Designing a nanobody against a DUF1697 domain-containing protein

The target was a DUF1697 domain-containing protein from Lactobacillales: MEPYVIYLRGINVGGKNKIKMIALRAALTAAGFEQVRTYIQSGNIALLSSLPKEKVRTKIEQLLAQKFVLDSELIQVLVLNASLYQAIIAEKPDTFGVKFKDRDYRYEILFPIAVTPDELLEELVVREGVDRVWKGTHALYFRRPGPAHPDYSKTALARIVKKPIYQSITVRNYRTAMKMSEILQALSSRCCKNVKP

The starting nanobody, numbered sequentially along its chain, was: EVQLLESGGGLVQPGGSLRLSCAASGFTLGFFEMSWVRQAPGKGPEWVSGIIVDDDDTYYADSVKGRFTISRDNSKNTLYLQMNSLRAEDTAVYYCARTNEDDFPFILDYRGQGTLVTVSS

The predicted pose of the binder on its target:
């Protein structure tokens, strides 16, 4: 049994692709996934499975299409095993997520689905004093100003939202990413019967 | 069904106070960043204040800092905006709004019909 984090792209957004979390957890459990956990009403899932990553992804894609009435033809499913997910969290820059008294900074992790981190970085044009990007081995780490800033809608991430490359990534804010790390860690401790610390 | 219902607006004199409420249904308000946004007649929307999950982390536009206080009561699934020392330029329709937590963090997902605040002598 291996722990996974699974990000669904674009469910329960703007009144579209409505999925009740109780129904999602029940469907995943009925499909043979174990210890199914969700965080908030977004597509943030943690679970155990003996299936390899690619079979987990396809099984969830099929389940979503079969069990739910969706407004989109395809909900993209990102599957990250526990070691990869925690490596992404551990690789975050030293100042990523840091709260400043007189600045409203927002932090996101950009998870590639169908692009490399280098390809994604080429599309992000940051401006000194406005936004910042750090490239990791597996993901990008982004800092932007909050809504009060005059350049709030003019950040590098905001500018790619309408571009095709945006369909090749999934984005989670710092709080969500860290909460999923905590949930995954709790699952990992229950998963392994004889693994030493 | 996600719904947000604002109330508490009205006519008030300069220097007065009002408390706005936003009742949320269809989601657990305490798990999302929530904001107040206002729109004055003939102007675009202006972000006013926000509050995030799991701490006292609140933030404000410079135009309201020190006068407005955002808060919430998670047991009632309700967001509040306490507005003190009101000025004529605070006249607007006030909306509460939910921030998207996944791939659309730049879009305020939902807002209600709003509540009108008029500051006039």
């Amino acid at each position: 049994m291996e722990p996974y984090v699974i990000y669904l792209r674009g469910i329960n957004v703007g009144g579209k692709n409505k999925i009740k979390m109780i129904a999602l957890r029940a469907a995943l459990t009925a499909a043979g996934f174990e210890q199914v956990r969700t965080y908030i009403q977004s597509g943030n899932i943690a679970l155990l499975s003996s299936l390899p990553k690619e079979k987990v992804r396809t099984k969830i894609e099929q389940l979503l299409a079969q069990k739910f009435v969706l407004d989109s033809e395809l909900i993209q499913v990102l599957v990250l095993n526990a070691s990869l997910y925690q490596a992404i969290i551990a690789e975050k820059p030293d100042t990523f997520g840091v709260k400043f008294k007189d600045r409203d900074y927002r932090y996101e992790i950009l998870f590639p689905i169908a692009v490399t981190p280098d390809e994604l970085l080429e599309e992000l044009v940051v401006r000194e004093g406005v936004d910042r990007v750090w490239k990791g081995t597996h993901a990008l780490y982004f800092r932007r100003p909050g809504p009060a800033h005059p350049d709030y809608s003019k950040t590098a991430l905001a500018r790619i939202v309408k571009k095709p490359i945006y369909q090749s990534i999934t984005v989670r804010n710092y709080r969500t990413a860290m909460k999923m790390s905590e949930i995954l860690q709790a699952l990992s401790s229950r998963c392994c019967k004889n693994v030493k610390p | 069904e996600v719904q947000l219902l604002e109330s508490g607006g009205g006519l008030v004199q300069p220097g007065g106070s009002l408390r706005l409420s936003c009742a949320a249904s269809g989601f657990t308000l305490g798990f999302f960043e929530m904001s107040w946004v206002r729109q004055a007649p003939g102007k675009g929307p202006e972000w006013v204040s926000g509050i995030i999950v799991d701490d006292d982390d609140t933030y404000y536009a410079d135009s309201v800092k020190g006068r407005f206080t955002i808060s919430r009561d998670n047991s009632k699934n309700t967001l509040y905006l306490q507005m003190n020392s009101l000025r004529a330029e605070d006249t607007a329709v006030y909306y509460c709004a939910r921030t998207n937590e996944d791939d659309f963090p730049f879009i305020l997902d939902y807002r209600g019909q709003g509540t009108l605040v008029t500051v006039s002598s």

Every structure and binding outcome described here was computed, and none was measured in an experiment.

1. The first candidate swapped aspartate 102 to tryptophan in CDR3, and its predicted binding matched that of the starting design, which remained the reference. Asp102 had rested against the target's Arg172. The indole kept that contact, spread over Asn12, Val13, Gln41 and Ser42, and hydrogen-bonded to the Ile11 backbone. The contacts did not explain why covering more of the target brought no gain.

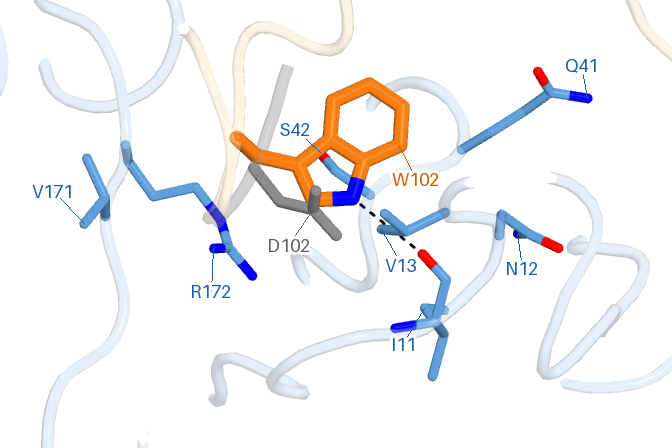
Aspartate 102 to tryptophan, with the old side chain in gray, the new one in orange, and target residues including Ile11, Ser42 and Arg172 in blue. Dashes in these pictures mark polar contacts in a single prediction; the discussion ignores those that don't recur across predictions.

2. Swapping glutamate 33 to tyrosine in CDR1 gave a poorer predicted binder. Glu33 had formed a salt bridge with the target's Arg106, which a neutral ring cannot do. The candidate could not be placed reliably on the target, so the lost charge pair was only a likely cause.

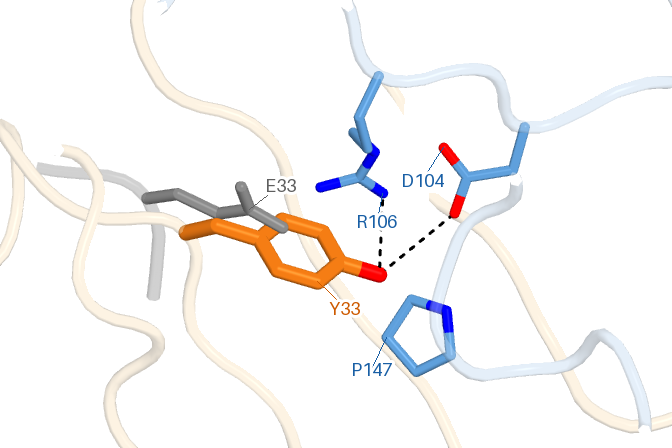
Glutamate 33 to tyrosine, with the target's Asp104, Arg106 and Pro147.

3. Phenylalanine 31 to tryptophan, also in CDR1, left predicted binding about where it was. The phenyl ring had lain against the target's Ile40, whereas the indole lay against Tyr39, perhaps trading one hydrophobic contact for a comparable one.

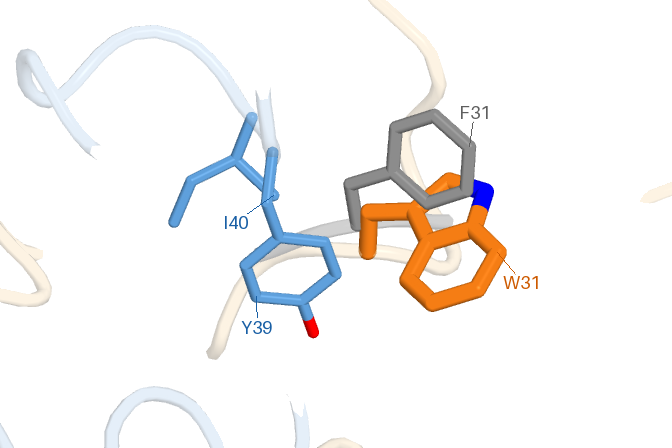
Phenylalanine 31 to tryptophan, beside the target's Tyr39 and Ile40.

4. With aspartate 103 to serine in CDR3, the candidate was neither a better nor a poorer predicted binder. Asp103 had touched the target's Arg9, hydrogen-bonded with Tyr166, Thr170 and Val171, and formed a salt bridge with Arg172. Serine only grazed Val171. That so rich a network could go at no apparent cost was not something the contacts explained.

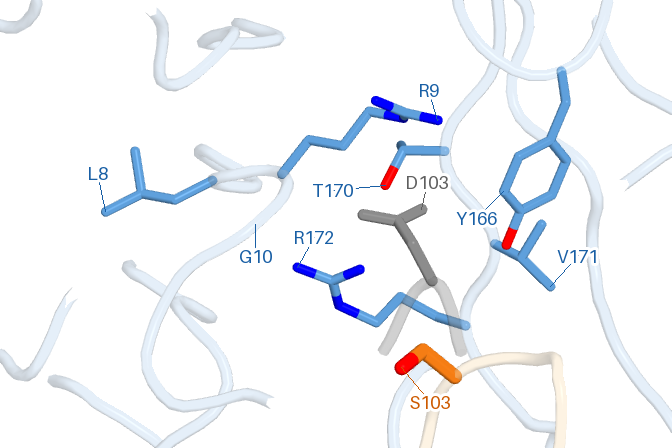
Aspartate 103 to serine, among the target's Arg9, Tyr166, Thr170, Val171 and Arg172.

5. Changing phenylalanine 27 to valine in CDR1 made no real difference to predicted binding. Both side chains merely brushed the target's Gln41, so the ring probably had little to contribute.

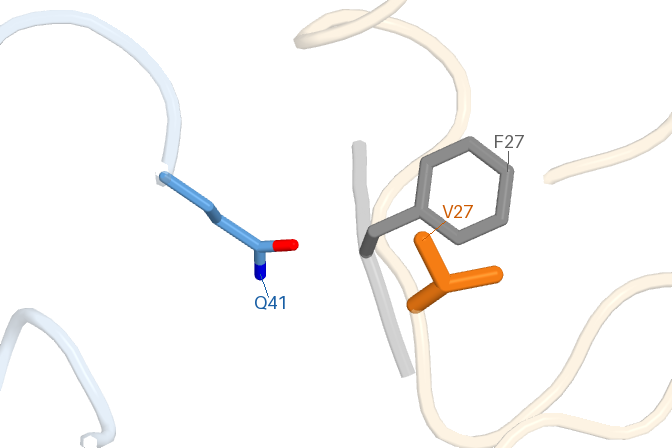
Phenylalanine 27 to valine, near the target's Gln41.

6. A candidate carrying glutamate 33 to isoleucine was a poorer predicted binder. Its position on the target was too uncertain for new contacts to be read. An aromatic and an aliphatic replacement had now both fallen short, suggesting that Glu33 mattered for its negative charge opposite the target's Arg106.

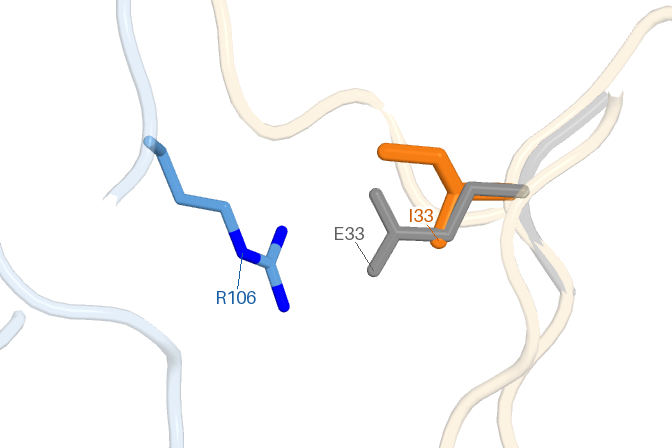
Glutamate 33 to isoleucine, with the candidate overlaid on the reference's pose beside the target's Arg106.

7. Aspartate 103 to asparagine produced a predicted binder on a par with the reference. The amide kept hydrogen bonds to the target's Tyr166, Thr170 and Val171 but gave up the salt bridge to Arg172. Together with the serine result, this implied that the charge at 103 was dispensable.

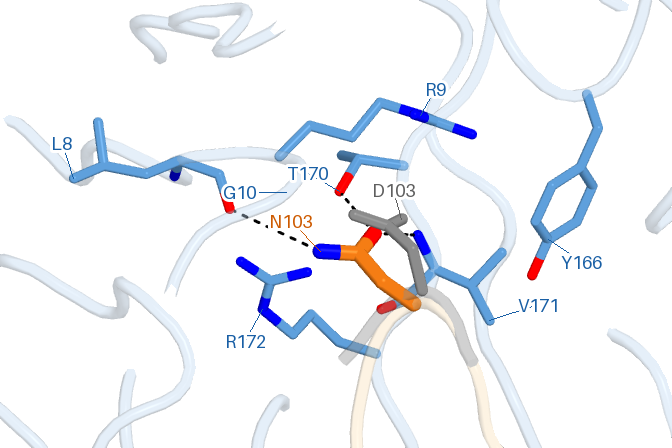
Aspartate 103 to asparagine, with the target's Arg9, Tyr166, Thr170, Val171 and Arg172.

8. In CDR2, valine 53 to glutamate left the prediction essentially unchanged. Valine had leaned on the target's Arg175, and glutamate did the same while adding a salt bridge. The attraction may only have repaid the cost of stripping water from the charged groups.

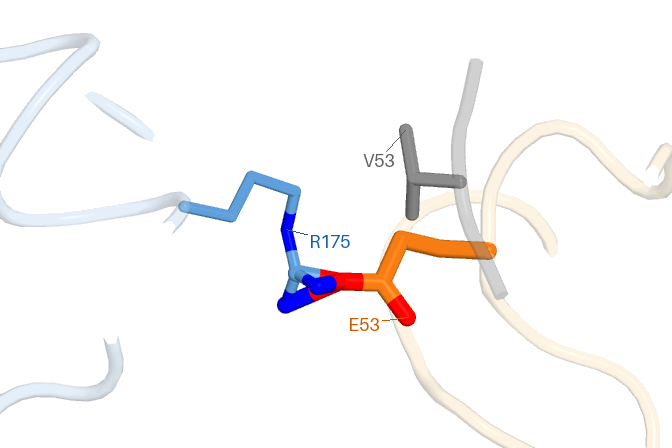
Valine 53 to glutamate, next to the target's Arg175.

9. Tyrosine 110 to histidine, at the end of CDR3, gave a comparable predicted binder. The tyrosine had made no consistent contact with the target in this reference, and histidine only skimmed the target's Gly15, so little changed locally.

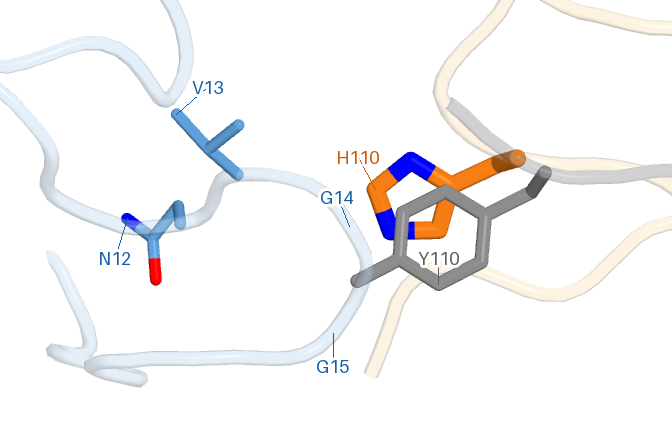
Tyrosine 110 to histidine, by the target loop from Asn12 to Gly15.

10. Swapping aspartate 102 to asparagine made a better predicted binder, which became the reference. Like aspartate, the amide sat against the target's Arg172, but it also hydrogen-bonded to Ser42 and the Asn173 backbone. Elsewhere, the binder's Phe32 met the target's Gln41, and its Asp109 bonded to the Gly14 backbone. A compact group that both donates and accepts hydrogen bonds may have suited this polar spot, though the wider adjustments could also have helped.

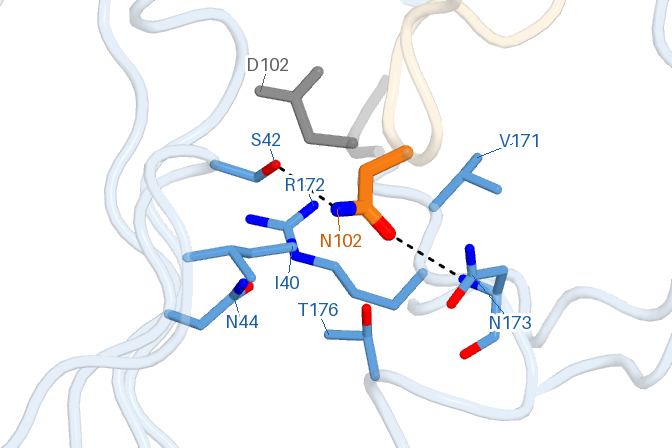
Aspartate 102 to asparagine, among the target's Ser42, Arg172 and Asn173.

11. This candidate combined phenylalanine 31 to aspartate in CDR1 with isoleucine 52 to arginine in CDR2. It was a better predicted binder, and both swaps were carried forward. Position 31 stayed peripheral, exchanging a faint contact with the target's Arg175 for one with Ile40. Ile52 had hardly reached the target's Arg106, whereas Arg52 lay against it despite their like charges, formed a salt bridge with Asp104 and hydrogen-bonded to the Tyr105 backbone. Arginine looked the likelier contributor, but contacts also shifted elsewhere and neither swap was tested alone.

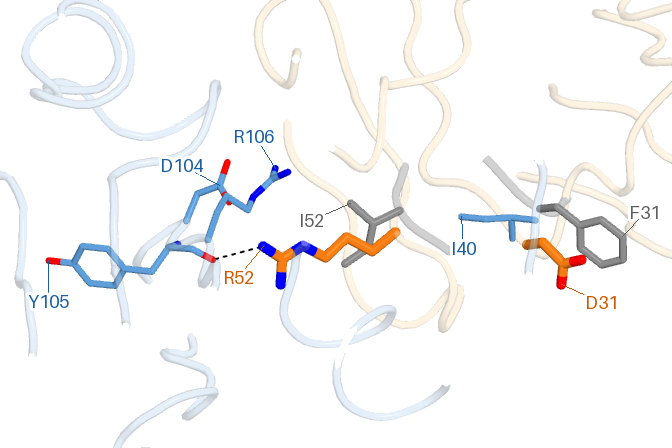
Isoleucine 52 to arginine and phenylalanine 31 to aspartate, with the target's Ile40, Asp104, Tyr105 and Arg106.

12. Reverting asparagine 102 to aspartate yielded a predicted binder level with the new reference, so Asn102 stayed. Both residues fitted against the target's Ser42 and Arg172, and both hydrogen-bonded to Ser42, asparagine doing so to its backbone. Aspartate had lacked that bond in the starting design, so the amide's earlier advantage apparently depended on the surrounding sequence.

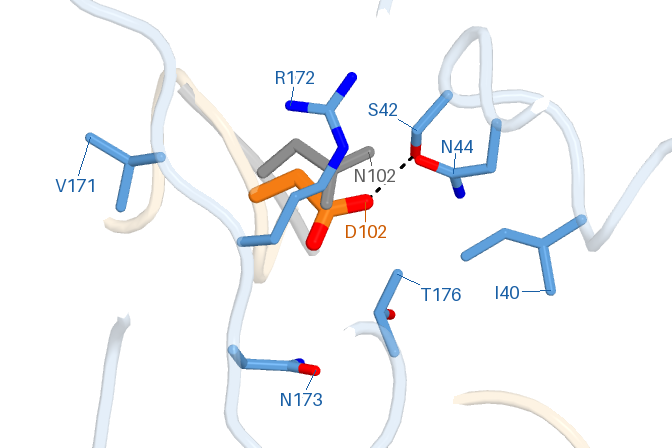
Asparagine 102 to aspartate, among the target's Ser42, Arg172 and Asn173.

13. Aspartate 56 to tyrosine in CDR2 had no appreciable effect on predicted binding. Neither residue engaged the target consistently, which was probably why so large a change in size and charge was tolerated.

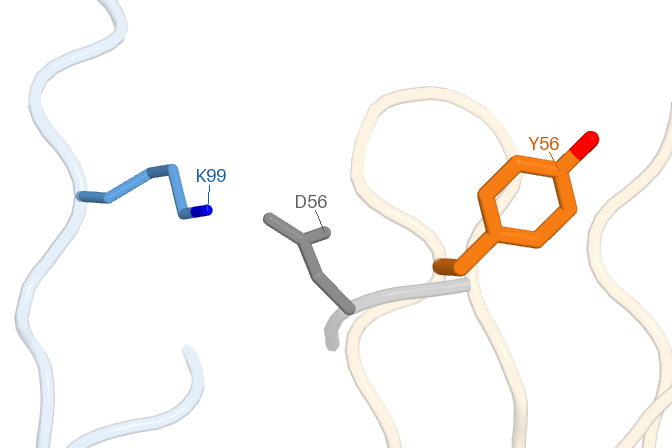
Aspartate 56 to tyrosine, shown with the target's Lys99.

14. With phenylalanine 32 to tyrosine in CDR1, the candidate was a better predicted binder and took over as the reference. The ring still rested on the target's Ile40, and the residue now hydrogen-bonded to the Gln41 backbone. The added hydroxyl plausibly supplied a polar anchor while preserving the hydrophobic fit. The binder's neighbouring Asp31 also settled against Ile40.

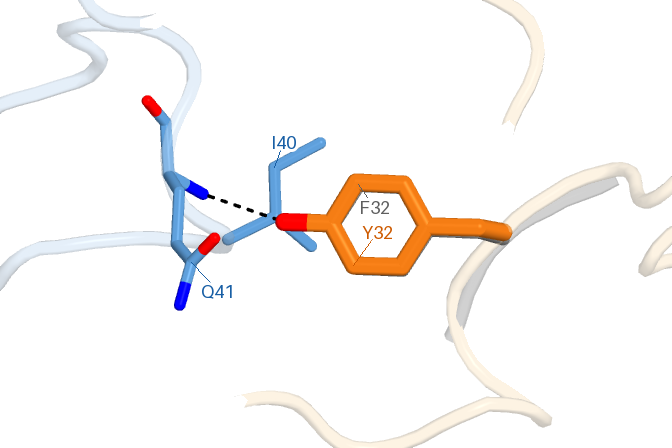
Phenylalanine 32 to tyrosine, beside the target's Ile40 and Gln41.

15. Pairing aspartate 54 to phenylalanine in CDR2 with phenylalanine 104 to tyrosine in CDR3 resulted in a poorer predicted binder. Phe54 still touched the target's Arg175 but could not keep aspartate's salt bridge to it. The binder's Tyr104 retained the contact with the target's Val13 and added a hydrogen bond to Arg9. The lost charge pair was a plausible cause, although the effects of the swaps could not be separated.

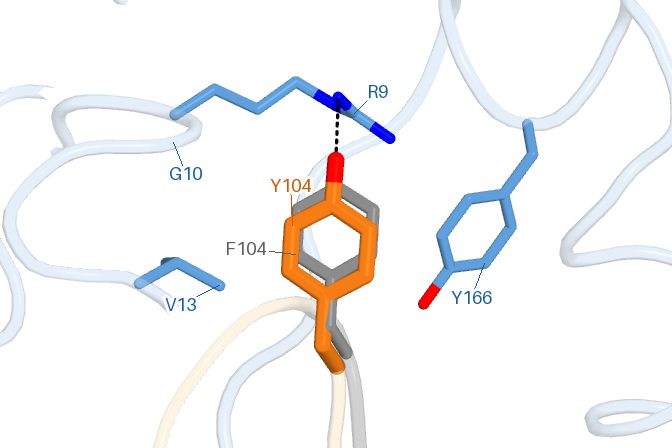
Phenylalanine 104 to tyrosine, with the target's Arg9, Gly10, Val13 and Tyr166.

16. Tyrosine 32 to isoleucine in CDR1 came together with proline 105 to histidine in CDR3, and the candidate was a far poorer predicted binder. Ile32 lost tyrosine's hold on the target's Ile40 and Gln41, and hydrogen bonds from the binder's Gly26 and Arg98 to Gln41 vanished too. Where proline had made only glancing contacts, histidine pressed against the target's Glu108, Arg144 and Leu157 and hydrogen-bonded to Arg144. The losses around Gln41 may have outweighed those gains, or removing the rigid proline may have unsettled CDR3.

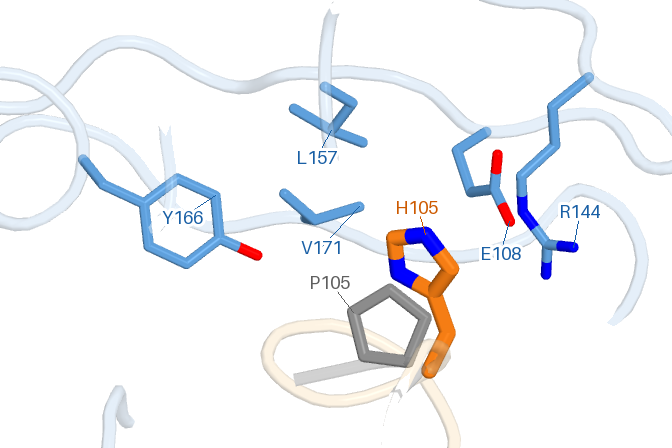
Proline 105 to histidine, among the target's Glu108, Arg144 and Leu157.

17. Isoleucine 107 to leucine in CDR3 gave much the same predicted binding, and the reference stood. Both isomers made only light contact with the target's Val13, so the position of the branch seemed to matter little.

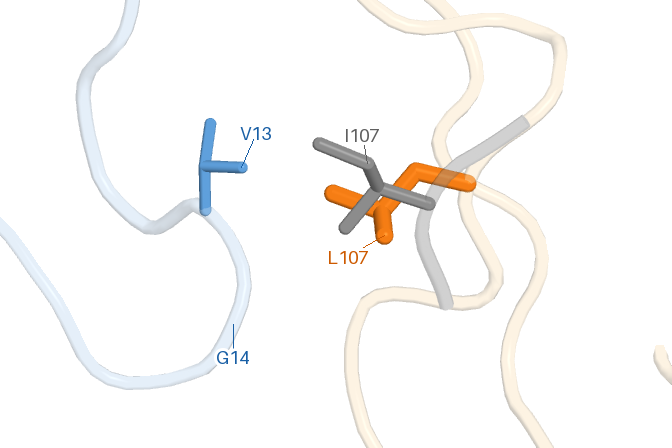
Isoleucine 107 to leucine, near the target's Val13 and Gly14.

The best design was candidate 14, which differed from the start by carrying Asp31, Tyr32, Arg52 and Asn102. It was a far better predicted binder than the starting nanobody, with an interface modelled at moderate confidence.

Its sequence was: EVQLLESGGGLVQPGGSLRLSCAASGFTLGDYEMSWVRQAPGKGPEWVSGIRVDDDDTYYADSVKGRFTISRDNSKNTLYLQMNSLRAEDTAVYYCARTNENDFPFILDYRGQGTLVTVSS

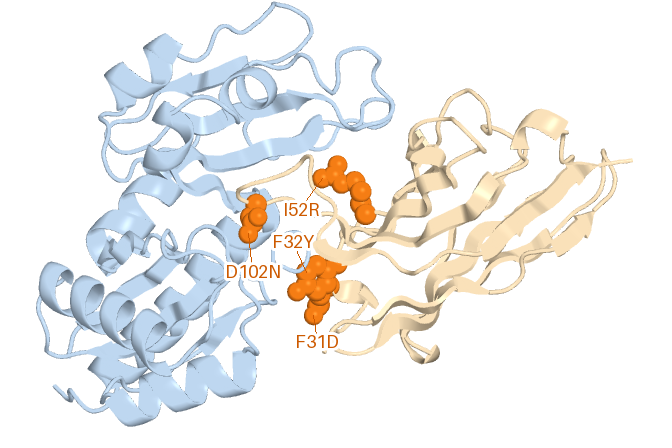
The whole final complex, with the target in pale blue, the binder in pale orange and the side chains that differ from the start as orange spheres.

Overall, the predictions favored a binder that matched the target's charges and hydrogen-bonded to its loop from Ile40 to Ser42. At that loop, tyrosine did best at binder position 32, offering a ring to Ile40 and a hydrogen bond to Gln41, which the binder's Gly26 and Arg98 also held. Position 102 suited a small polar residue able to bond with the target's Ser42, with asparagine ahead at first and aspartate its equal later.

Among the charges, the clearest preference was for glutamate at binder position 33, facing the target's Arg106. Arginine at 52, reaching the target's Asp104, and aspartate at 54, facing its Arg175, were supported only by paired swaps, as was aspartate at 31. The binder's Asp55 and Asp57 paired with the target's Lys99, while its Trp47, Tyr59, Phe104 and Phe106 supplied aromatic contacts, though none of these was tested alone.

The predictions argued against uncharged, hydrophobic replacements at 33 and, less directly, against giving up Tyr32, Asp54 or Pro105. They did not reward extra contacts for their own sake: tryptophan at 102 and glutamate at 53 added interactions without improving predicted binding, and positions 27, 56, 103, 107 and 110 were indifferent to the swaps tried.